# Shaping a minibinder against a bacterial NTF2 family protein

Our target is a bacterial protein of the nuclear transport factor 2 (NTF2) family. The site we will look at is built largely from beta strands and loops, with a small contribution from a helix.

The target sequence is: MPDTTNTKSDLEILTQLNADFLASVQNGDVRRFEQILAEDFMASLPDFLLRDKKQFLDMMAAPRPFGELKADDVRIRLLGDFAIIHAHMTFRTADGVRRQGRYTDDWQRRDGKWLCVAANTFWEP

We start from this helical minibinder of 68 residues: MKKYTKRQLELYEKYRKRIMGYSLEEVFFGGPEFNKFLKEFAKEAEMDVEEAYDLIFEKYAKERRRQQ

Co-folded model of the target and the binder:
């Protein structure tokens, strides 16, 4: 039986996954998203539309018109095989204007692997 | 809640089709084509750019929900 004990805690794993998610948004990294998003992943985005994994990845494949995407005020809540990552985010528009928002990402451990099952983003003026 | 003049709301309606043609990421993240339009809109509407953005985004988001 193949279970090599992973010495990283769930908190350490989810911290890295949060960083990977943000980097993937910033860089349009569809390949990394394929690995970390659940097949039933859905996103609620600030235009009030619900998008499935395919629709979300199609968005991520387009050129990124912003820079310096960063999270702060990060709170990871471990709830057994489920976890919620809460964060504030900032970014810079193409013209250098700073804007902000908040997000929550919902993660579920499936067959020993954490996958993102939902992302929720909202605009903060 | 911010209040907008009748003229400013009418100006939004004048440009509504163009505004709805921008992708979510262009509008939310401030892409270069949208930013150019936003500045022109703000000037014509006699609004500061951030006020114009709030007007446009609020209506943009509501309208996009209806179109899906």
């Amino acid at each position: 039986m193949p279970d090599t004990t992973n010495t990283k805690s769930d908190l350490e794993i989810l911290t890295q996954l949060n960083a990977d998610f943000l980097a993937s948004v910033q860089n349009g990294d569809v390949r990394r998203f394929e690995q970390i998003l659940a097949e039933d992943f859905m996103a609620s985005l600030p235009d009030f539309l619900l998008r499935d994994k395919k629709q979300f990845l199609d968005m991520m494949a387009a050129p990124r018109p912003f820079g310096e995407l960063k999270a702060d005020d990060v709170r990871i809540r471990l709830l057994g095989d489920f976890a919620i990552i809460h964060a504030h985010m900032t970014f810079r528009t193409a013209d250098g204007v700073r804007r902000q928002g908040r997000y929550t990402d919902d993660w579920q451990r499936r067959d020993g692997k954490w996958l993102c099952v939902a992302a929720n983003t909202f605009w903060e003026p | 809640m911010k209040k907008y003049t009748k003229r400013q709301l009418e100006l939004y309606e004048k440009y509504r089709k163009r505004i709805m043609g921008y992708s979510l990421e262009e509008v939310f993240f401030g892409g270069p084509e949208f930013n150019k339009f936003l500045k022109e809109f703000a000037k014509e509407a006699e609004m500061d750019v951030e006020e114009a953005y709030d007007l446009i985004f609020e209506k943009y988001a509501k309208e996009r929900r209806r179109q899906q």

Every structure and every effect on binding described here comes from computation, not from experiment. Substitutions are always in the binder, and each new design is made from, and compared with, the best design so far.

## 1. Positions 28 and 32

We begin with Phe28 to Val in helix 2 and Pro32 to Phe in helix 3. The starting binder cannot be placed reliably on the target, so we have no contacts for either residue. Predicted binding is reduced. This design has no reliable placement either, which leaves the decline unexplained.

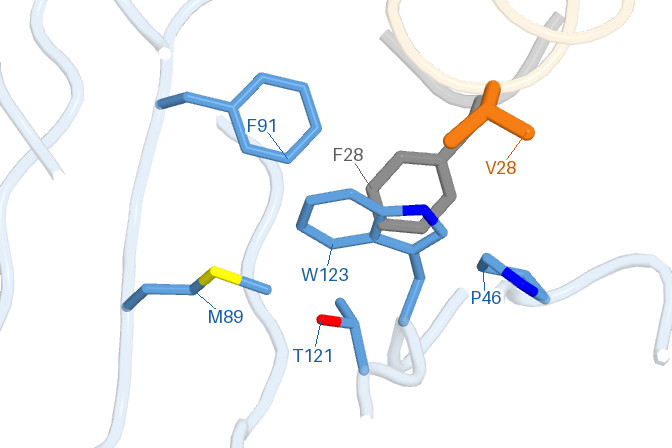
Phe28 to Val near target Pro46, Phe91 and Trp123, with the old side chain in gray, the new one in orange and target residues in blue. Dashes in these pictures mark polar contacts in a single prediction; a bond that most other predictions lack is treated as absent in the text.

## 2. Positions 35, 57 and 64

Back at the start, we try Asn35 to Lys in helix 3, with Phe57 to Met and Arg64 to His in helix 4. The design underperforms in silico. Its position on the target remains uncertain, so contacts cannot tell us why.

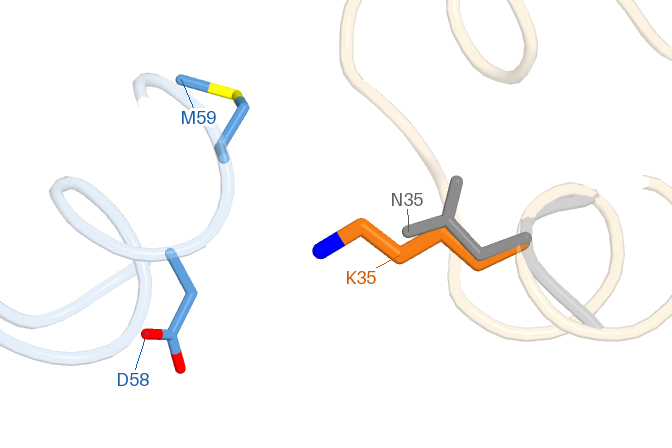
Asn35 to Lys, shown with target Asp58 and Met59.

## 3. Positions 50, 53 and 68

Next come Glu50 to Phe and Tyr53 to Phe in helix 4, and Gln68 to Phe at the chain's end. Together they are predicted to be deleterious. All three replace polar groups with nonpolar surface, yet no definite binding mode emerges.

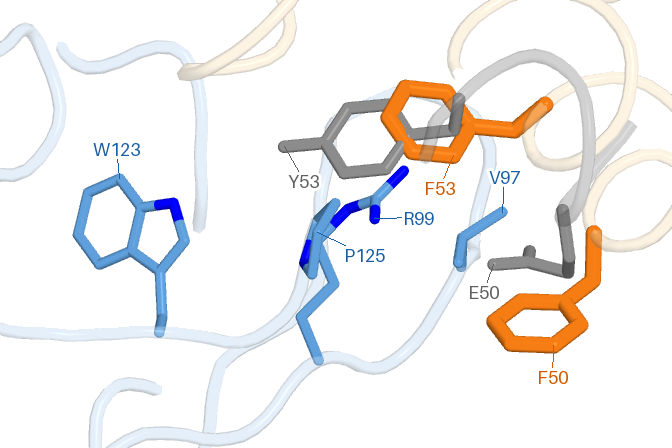
Tyr53 to Phe and Glu50 to Phe, with target Val97, Arg99, Trp123 and Pro125.

## 4. Positions 57 and 62

Still working from the start, we pair Phe57 to Met with Lys62 to Arg, both in helix 4. Predicted binding is improved, and we keep both.

Now we have a credible complex to inspect. Met57 lies against target Pro46 and Trp123, while Arg62 only grazes target Phe48. A flexible methionine may fit those rings better than a rigid phenylalanine, although Met57 was also in design 2 and we cannot credit it alone.

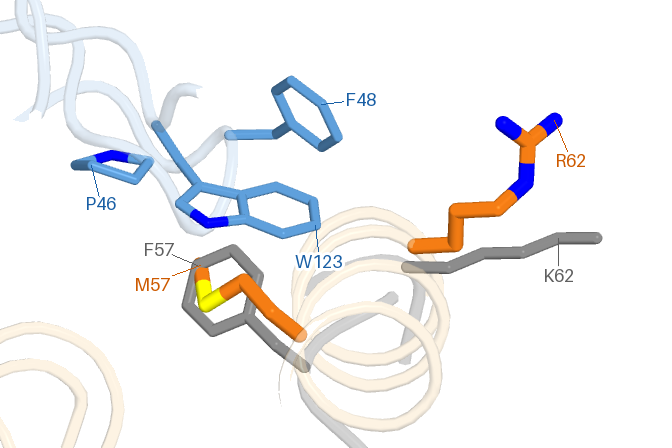
Phe57 to Met and Lys62 to Arg, with target Pro46, Phe48 and Trp123.

## 5. Positions 54 and 61

In the same helix we make Asp54 to Tyr and Ala61 to Asn. The aspartate rests on target Trp123 and Pro125, and the alanine on target Phe48. The modelled interface deteriorates sharply, and the binder loses its defined position. Tyrosine might crowd its neighbours, or a polar amide might suit the phenyl ring poorly.

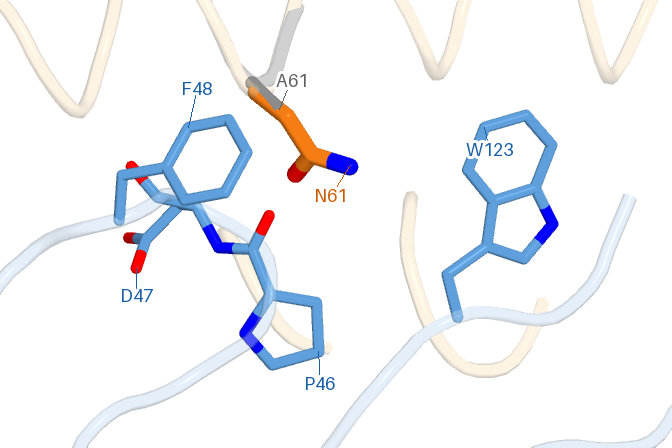
Ala61 to Asn, with target Pro46, Asp47, Phe48 and Trp123.

## 6. Position 35

Here is a single substitution in helix 3, Asn35 to Gln. The asparagine touches target Asp95 and hydrogen bonds to it. The modelled interaction gets stronger, so Gln35 goes forward.

Glutamine keeps that bond, adds one to target Arg99 and also meets target Thr93. The amide group is the same, so the gain probably comes from the reach of one extra methylene.

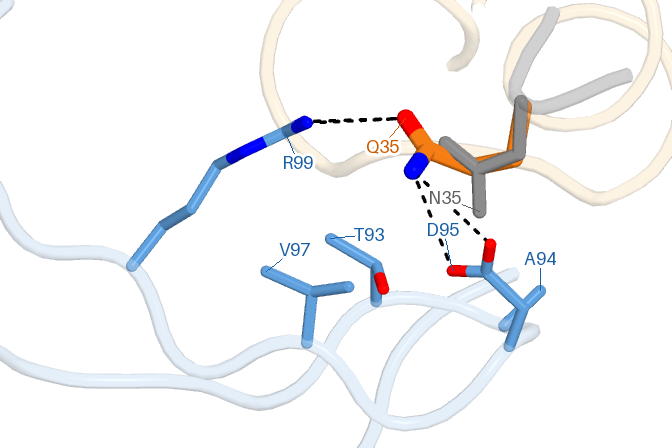
Asn35 to Gln, with target Thr93, Asp95 and Arg99.

## 7. Positions 61 and 65

Ala61 to Leu and Arg65 to Lys alter two helix 4 residues that both lean on target Phe48. Predicted binding is greatly reduced, and no dependable complex remains. Changing both partners of that ring may unsettle this end of the helix, but we cannot separate their effects.

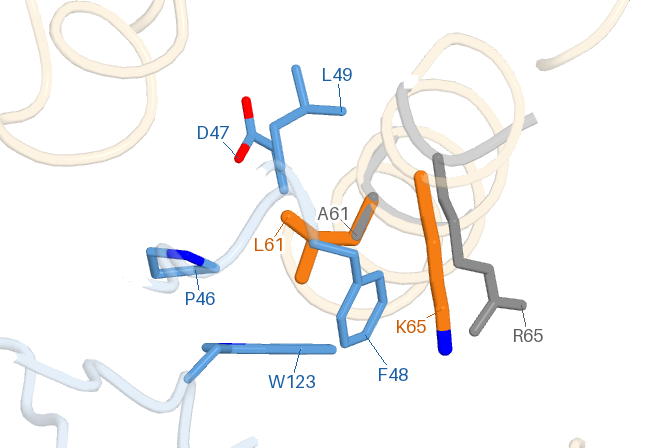
Ala61 to Leu and Arg65 to Lys, with target Pro46, Phe48 and Trp123.

## 8. Positions 28, 31 and 53

Now we combine Phe28 to Trp, Gly31 to Ser and Tyr53 to Asp. Phe28 sits among target Pro46, Met89, Phe91, Thr121 and Trp123, a mostly hydrophobic patch. Gly31, in a loop, brushes target Pro65 and Ala94, and Tyr53 lies against target Arg99 and Trp123.

This design underperforms badly in silico. With three changes and no trustworthy structure, the cause stays open.

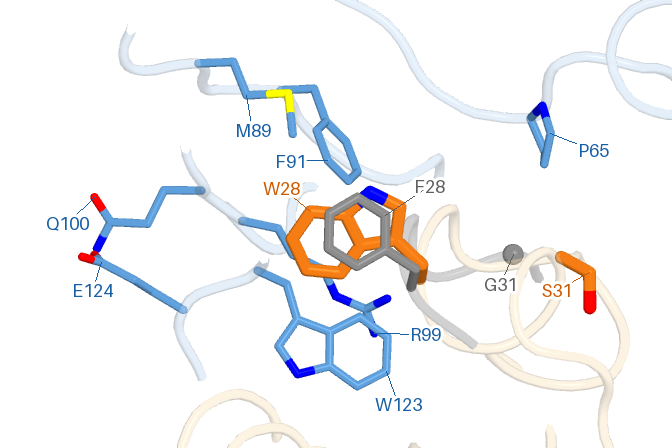
Phe28 to Trp and Gly31 to Ser, with target Pro65, Met89, Phe91 and Trp123.

## 9. Positions 28 and 35

Phe28 to Ile revisits that hydrophobic patch, while Gln35 to Tyr replaces the amide that bonds to target Asp95 and Arg99. The modelled interaction gets much weaker, and the binder's placement becomes uncertain. A branched isoleucine may cover the patch less well than a ring, and tyrosine may be unable to reproduce glutamine's hydrogen bonds.

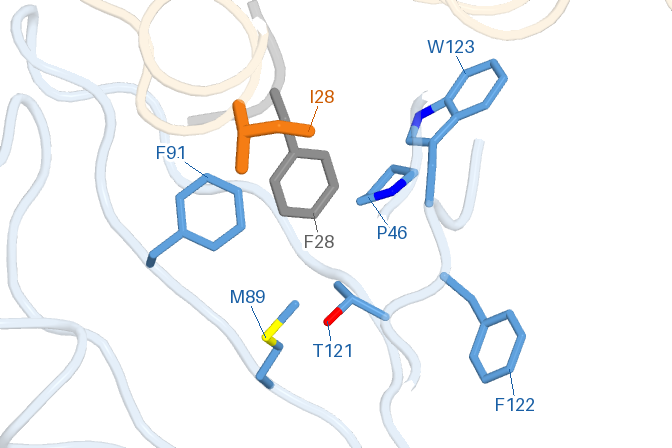
Phe28 to Ile, with target Pro46, Met89, Phe91 and Trp123.

## 10. Positions 24 and 28

Within helix 2, we make Leu24 to Phe and Phe28 to Trp. Leu24 contacts target Leu45, Pro46 and Asp47, beside the patch under Phe28. The modelled interface improves, and we carry both forward.

Phe24 retains leucine's partners and extends to target Met59. Trp28 keeps most of the patch, exchanging target Thr121 for Arg99, and the binder's backbone at Val27 and Trp28 now hydrogen bonds to that arginine. Salt bridges from Glu25 to target Arg64 and from Glu50 to target Arg99 disappear. The larger rings and backbone bonds seem to outweigh that loss.

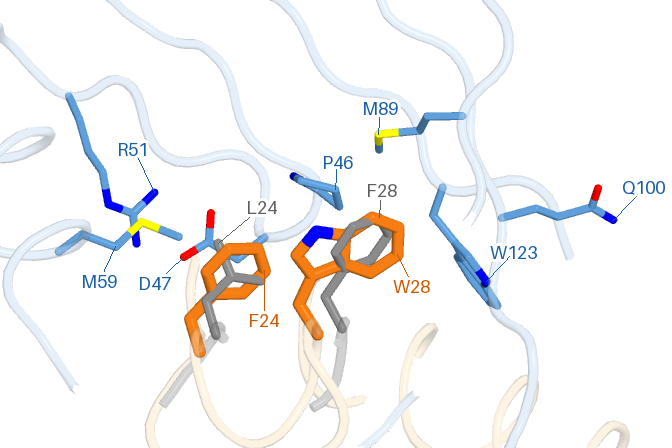
Leu24 to Phe and Phe28 to Trp, with target Pro46, Met59, Met89 and Trp123.

## 11. Position 11

Leu11 to Val shortens a helix 1 residue that has no lasting contact with the target. Predicted binding is essentially unchanged. Valine makes no regular contact either, which probably explains the result, and Leu11 stays.

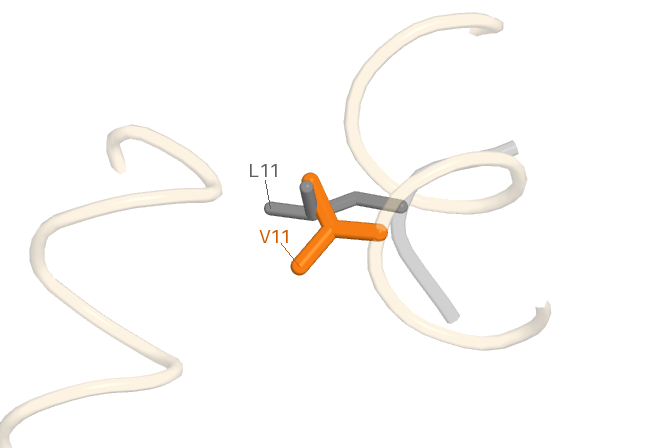
Leu11 to Val, with no target residue near enough to draw.

## 12. Positions 24 and 38

Phe24 to Tyr adds a hydroxyl to the ring facing target Leu45, Pro46, Asp47 and Met59. Leu38 to Phe enlarges a helix 3 residue that just reaches target Arg99. The pair is predicted to be strongly deleterious, leaving no clear binding mode. Burying a hydroxyl could be costly, or the new ring at 38 could disturb the arginine.

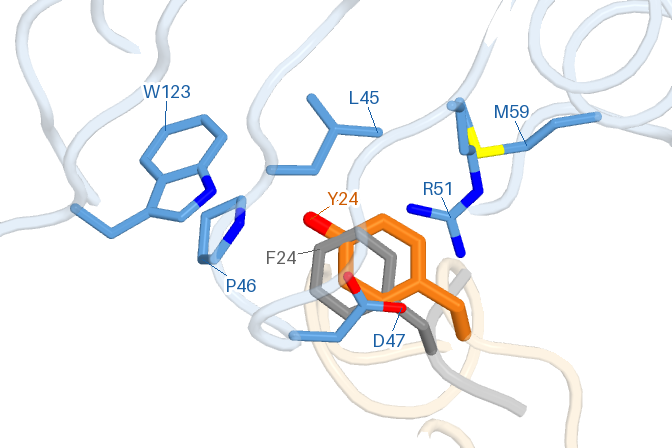
Phe24 to Tyr, with target Leu45, Pro46, Asp47 and Met59.

## 13. Positions 24 and 58

Phe24 to Met offers that same surface a flexible chain, and Glu58 to Tyr changes a helix 4 neighbour of target Trp123. Predicted binding is much reduced. The complex is too uncertain to read, so losing the ring at 24 and adding bulk at 58 are both possible causes.

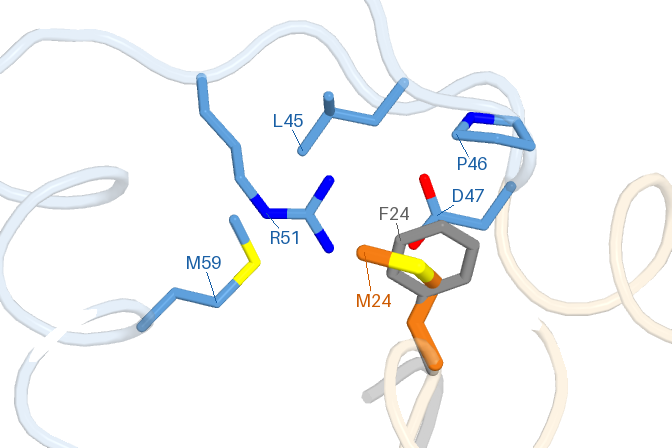
Phe24 to Met, with target Leu45, Pro46, Asp47 and Met59.

## 14. Positions 38 and 54

We next try Leu38 to Tyr, at the fringe of target Arg99, and Asp54 to Arg, where the aspartate touches target Trp123. The modelled interface deteriorates severely, with no settled position for the binder. Both side chains grow and one reverses its charge, so crowding or electrostatics could be responsible.

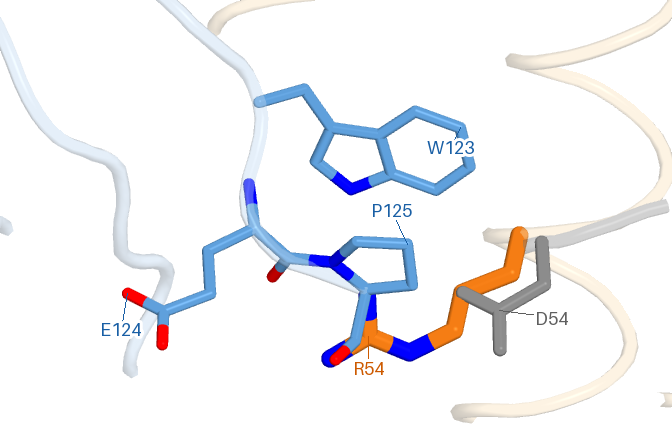
Asp54 to Arg, with target Trp123, Glu124 and Pro125.

## 15. Position 53

Now consider Tyr53 to Asp on its own. The tyrosine, in helix 4, rests against target Arg99 and Trp123. The modelled interaction gets far weaker.

Asp53 does form a salt bridge with target Arg99. However, the ring's packing is gone, Met57 leaves target Pro46, and Gln35 loses its hydrogen bond to target Asp95. In this setting, the charge pair apparently cannot repay those losses.

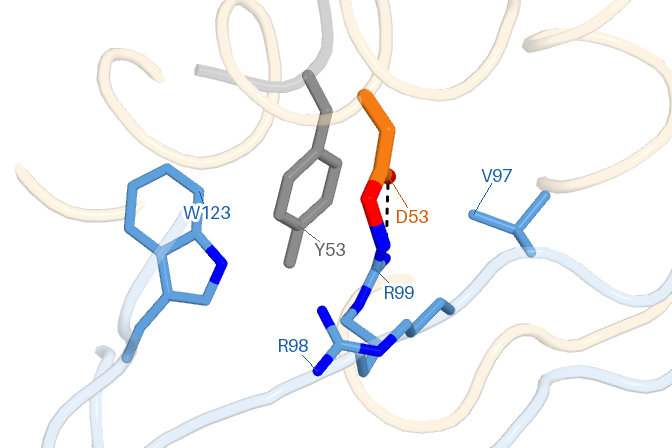
Tyr53 to Asp, with target Val97, Arg99 and Trp123.

## 16. Positions 24 and 31

Phe24 to Pro replaces the ring spanning target Leu45, Pro46, Asp47 and Met59, and Gly31 to Ser alters the loop that skims target Pro65. The design underperforms by a wide margin in silico and cannot be placed reliably. Proline may distort helix 2 as well as removing the ring, and serine may restrict the loop.

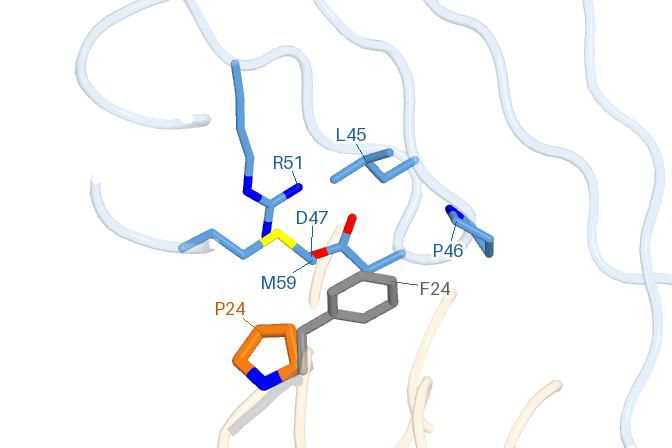
Phe24 to Pro, with target Leu45, Pro46, Asp47 and Met59.

## 17. Positions 53, 61 and 64

Along helix 4, we combine Tyr53 to Asp, Ala61 to Leu and Arg64 to Leu. Tyr53 contacts target Arg99 and Trp123, and Ala61 meets target Asp47 and Phe48. The binder's Arg64 forms a salt bridge with target Asp47, but also sits near the positive charge of target Arg51. Predicted binding is greatly improved, and we keep all three.

Asp53 pairs with target Arg99 and touches target Val97. Leu61 reaches target Pro46 and Trp123, while Leu64 stays against target Asp47 without the charge conflict. Elsewhere, Gln35 trades its hydrogen bond to target Asp95 for one to Thr93.

Recall that Asp53 fared poorly alone, as did Leu61 in design 7. Plausibly, Leu61 now restores the packing on target Pro46 and Trp123 that was lost in design 15, while Leu64 relieves repulsion. The gain belongs to the combination.

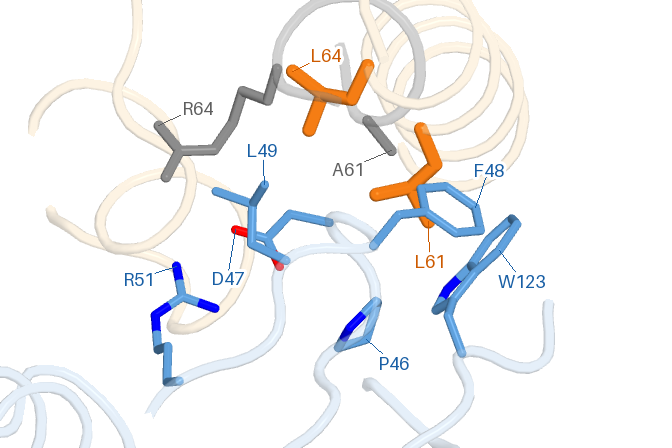
Ala61 to Leu and Arg64 to Leu, with target Pro46, Asp47, Arg51 and Trp123.

## 18. Position 53

Asp53 to Trp puts a large aromatic group where the acid meets target Val97 and Arg99. This substitution is predicted to be highly deleterious.

Tryptophan contacts target Thr93, Val97 and Arg99, but the arginine loses both the salt bridge and its bonds to the binder's backbone at 27 and 28. Tyrosine had coexisted with those backbone bonds, so the larger indole may be too much for this space.

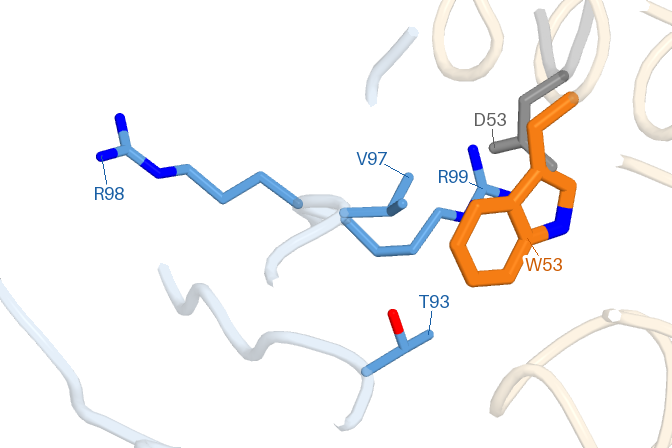
Asp53 to Trp, with target Thr93, Val97, Arg98 and Arg99.

## 19. Positions 31 and 65

Gly31 to Ala adds a methyl where the loop lightly touches target Pro65 and Ala94, and Arg65 to Asp reverses a charge resting on target Phe48. The modelled interaction gets weaker, so we keep neither.

Asp65 still meets target Phe48, and Ala31 still brushes target Pro65. But Gly30 loses its backbone hydrogen bond with target Ala94, and Gln35 slips off target Asp95. That suggests a disturbed loop, though the charge reversal may contribute.

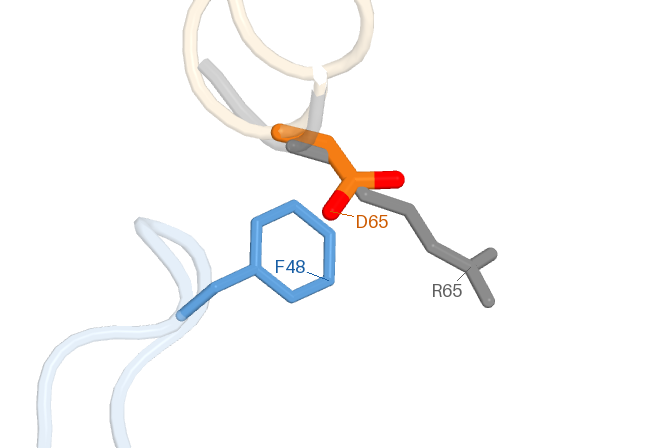
Arg65 to Asp, with target Phe48.

## What this target wants from a binder

The best overall is design 17, which far outperforms the start in silico and has a confidently predicted interface. It carries Leu24 to Phe, Phe28 to Trp, Asn35 to Gln, Tyr53 to Asp, Phe57 to Met, Ala61 to Leu, Lys62 to Arg and Arg64 to Leu.

Its sequence is: MKKYTKRQLELYEKYRKRIMGYSFEEVWFGGPEFQKFLKEFAKEAEMDVEEADDLIMEKYLRELRRQQ

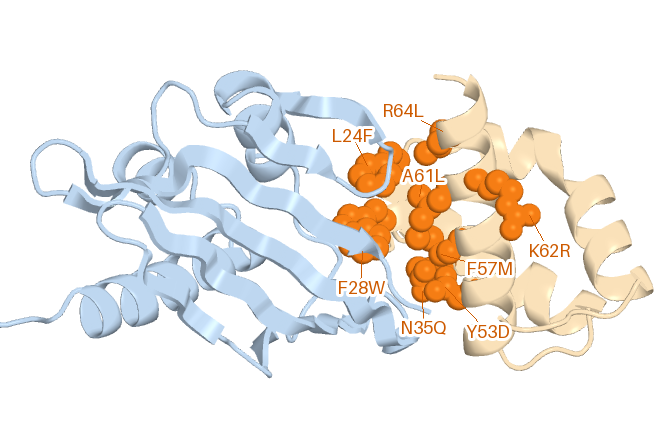
The final complex, with the target in pale blue, the binder in pale orange and side chains that differ from the start as orange spheres.

The predictions favor hydrophobic packing from two helices around target Pro46 and Trp123. From helix 2, that means aromatic rings: Phe24 reaching target Leu45 and Met59, and Trp28 reaching target Met89 and Phe91. From helix 4, it means Met57 and Leu61, accompanied by an uncharged Leu64 where arginine had approached target Arg51.

They also favor well-placed polar groups around target Arg99, which bonds to the binder's backbone at 27 and 28 and pairs with Asp53. That acid is favored only in company with the two leucines. Nearby, glutamine is preferred to asparagine at 35, and the loop keeps its glycines, with Gly30 bonding to target Ala94.

The clearest things to avoid, by these predictions, are tryptophan at 53 and giving up Tyr53 without supplying packing elsewhere. Designs with tyrosine, methionine or proline at 24, branched aliphatic residues at 28, a side chain at 31 or bulky residues at 54 are also disfavored, though each of those substitutions came with others, so these warnings are less certain.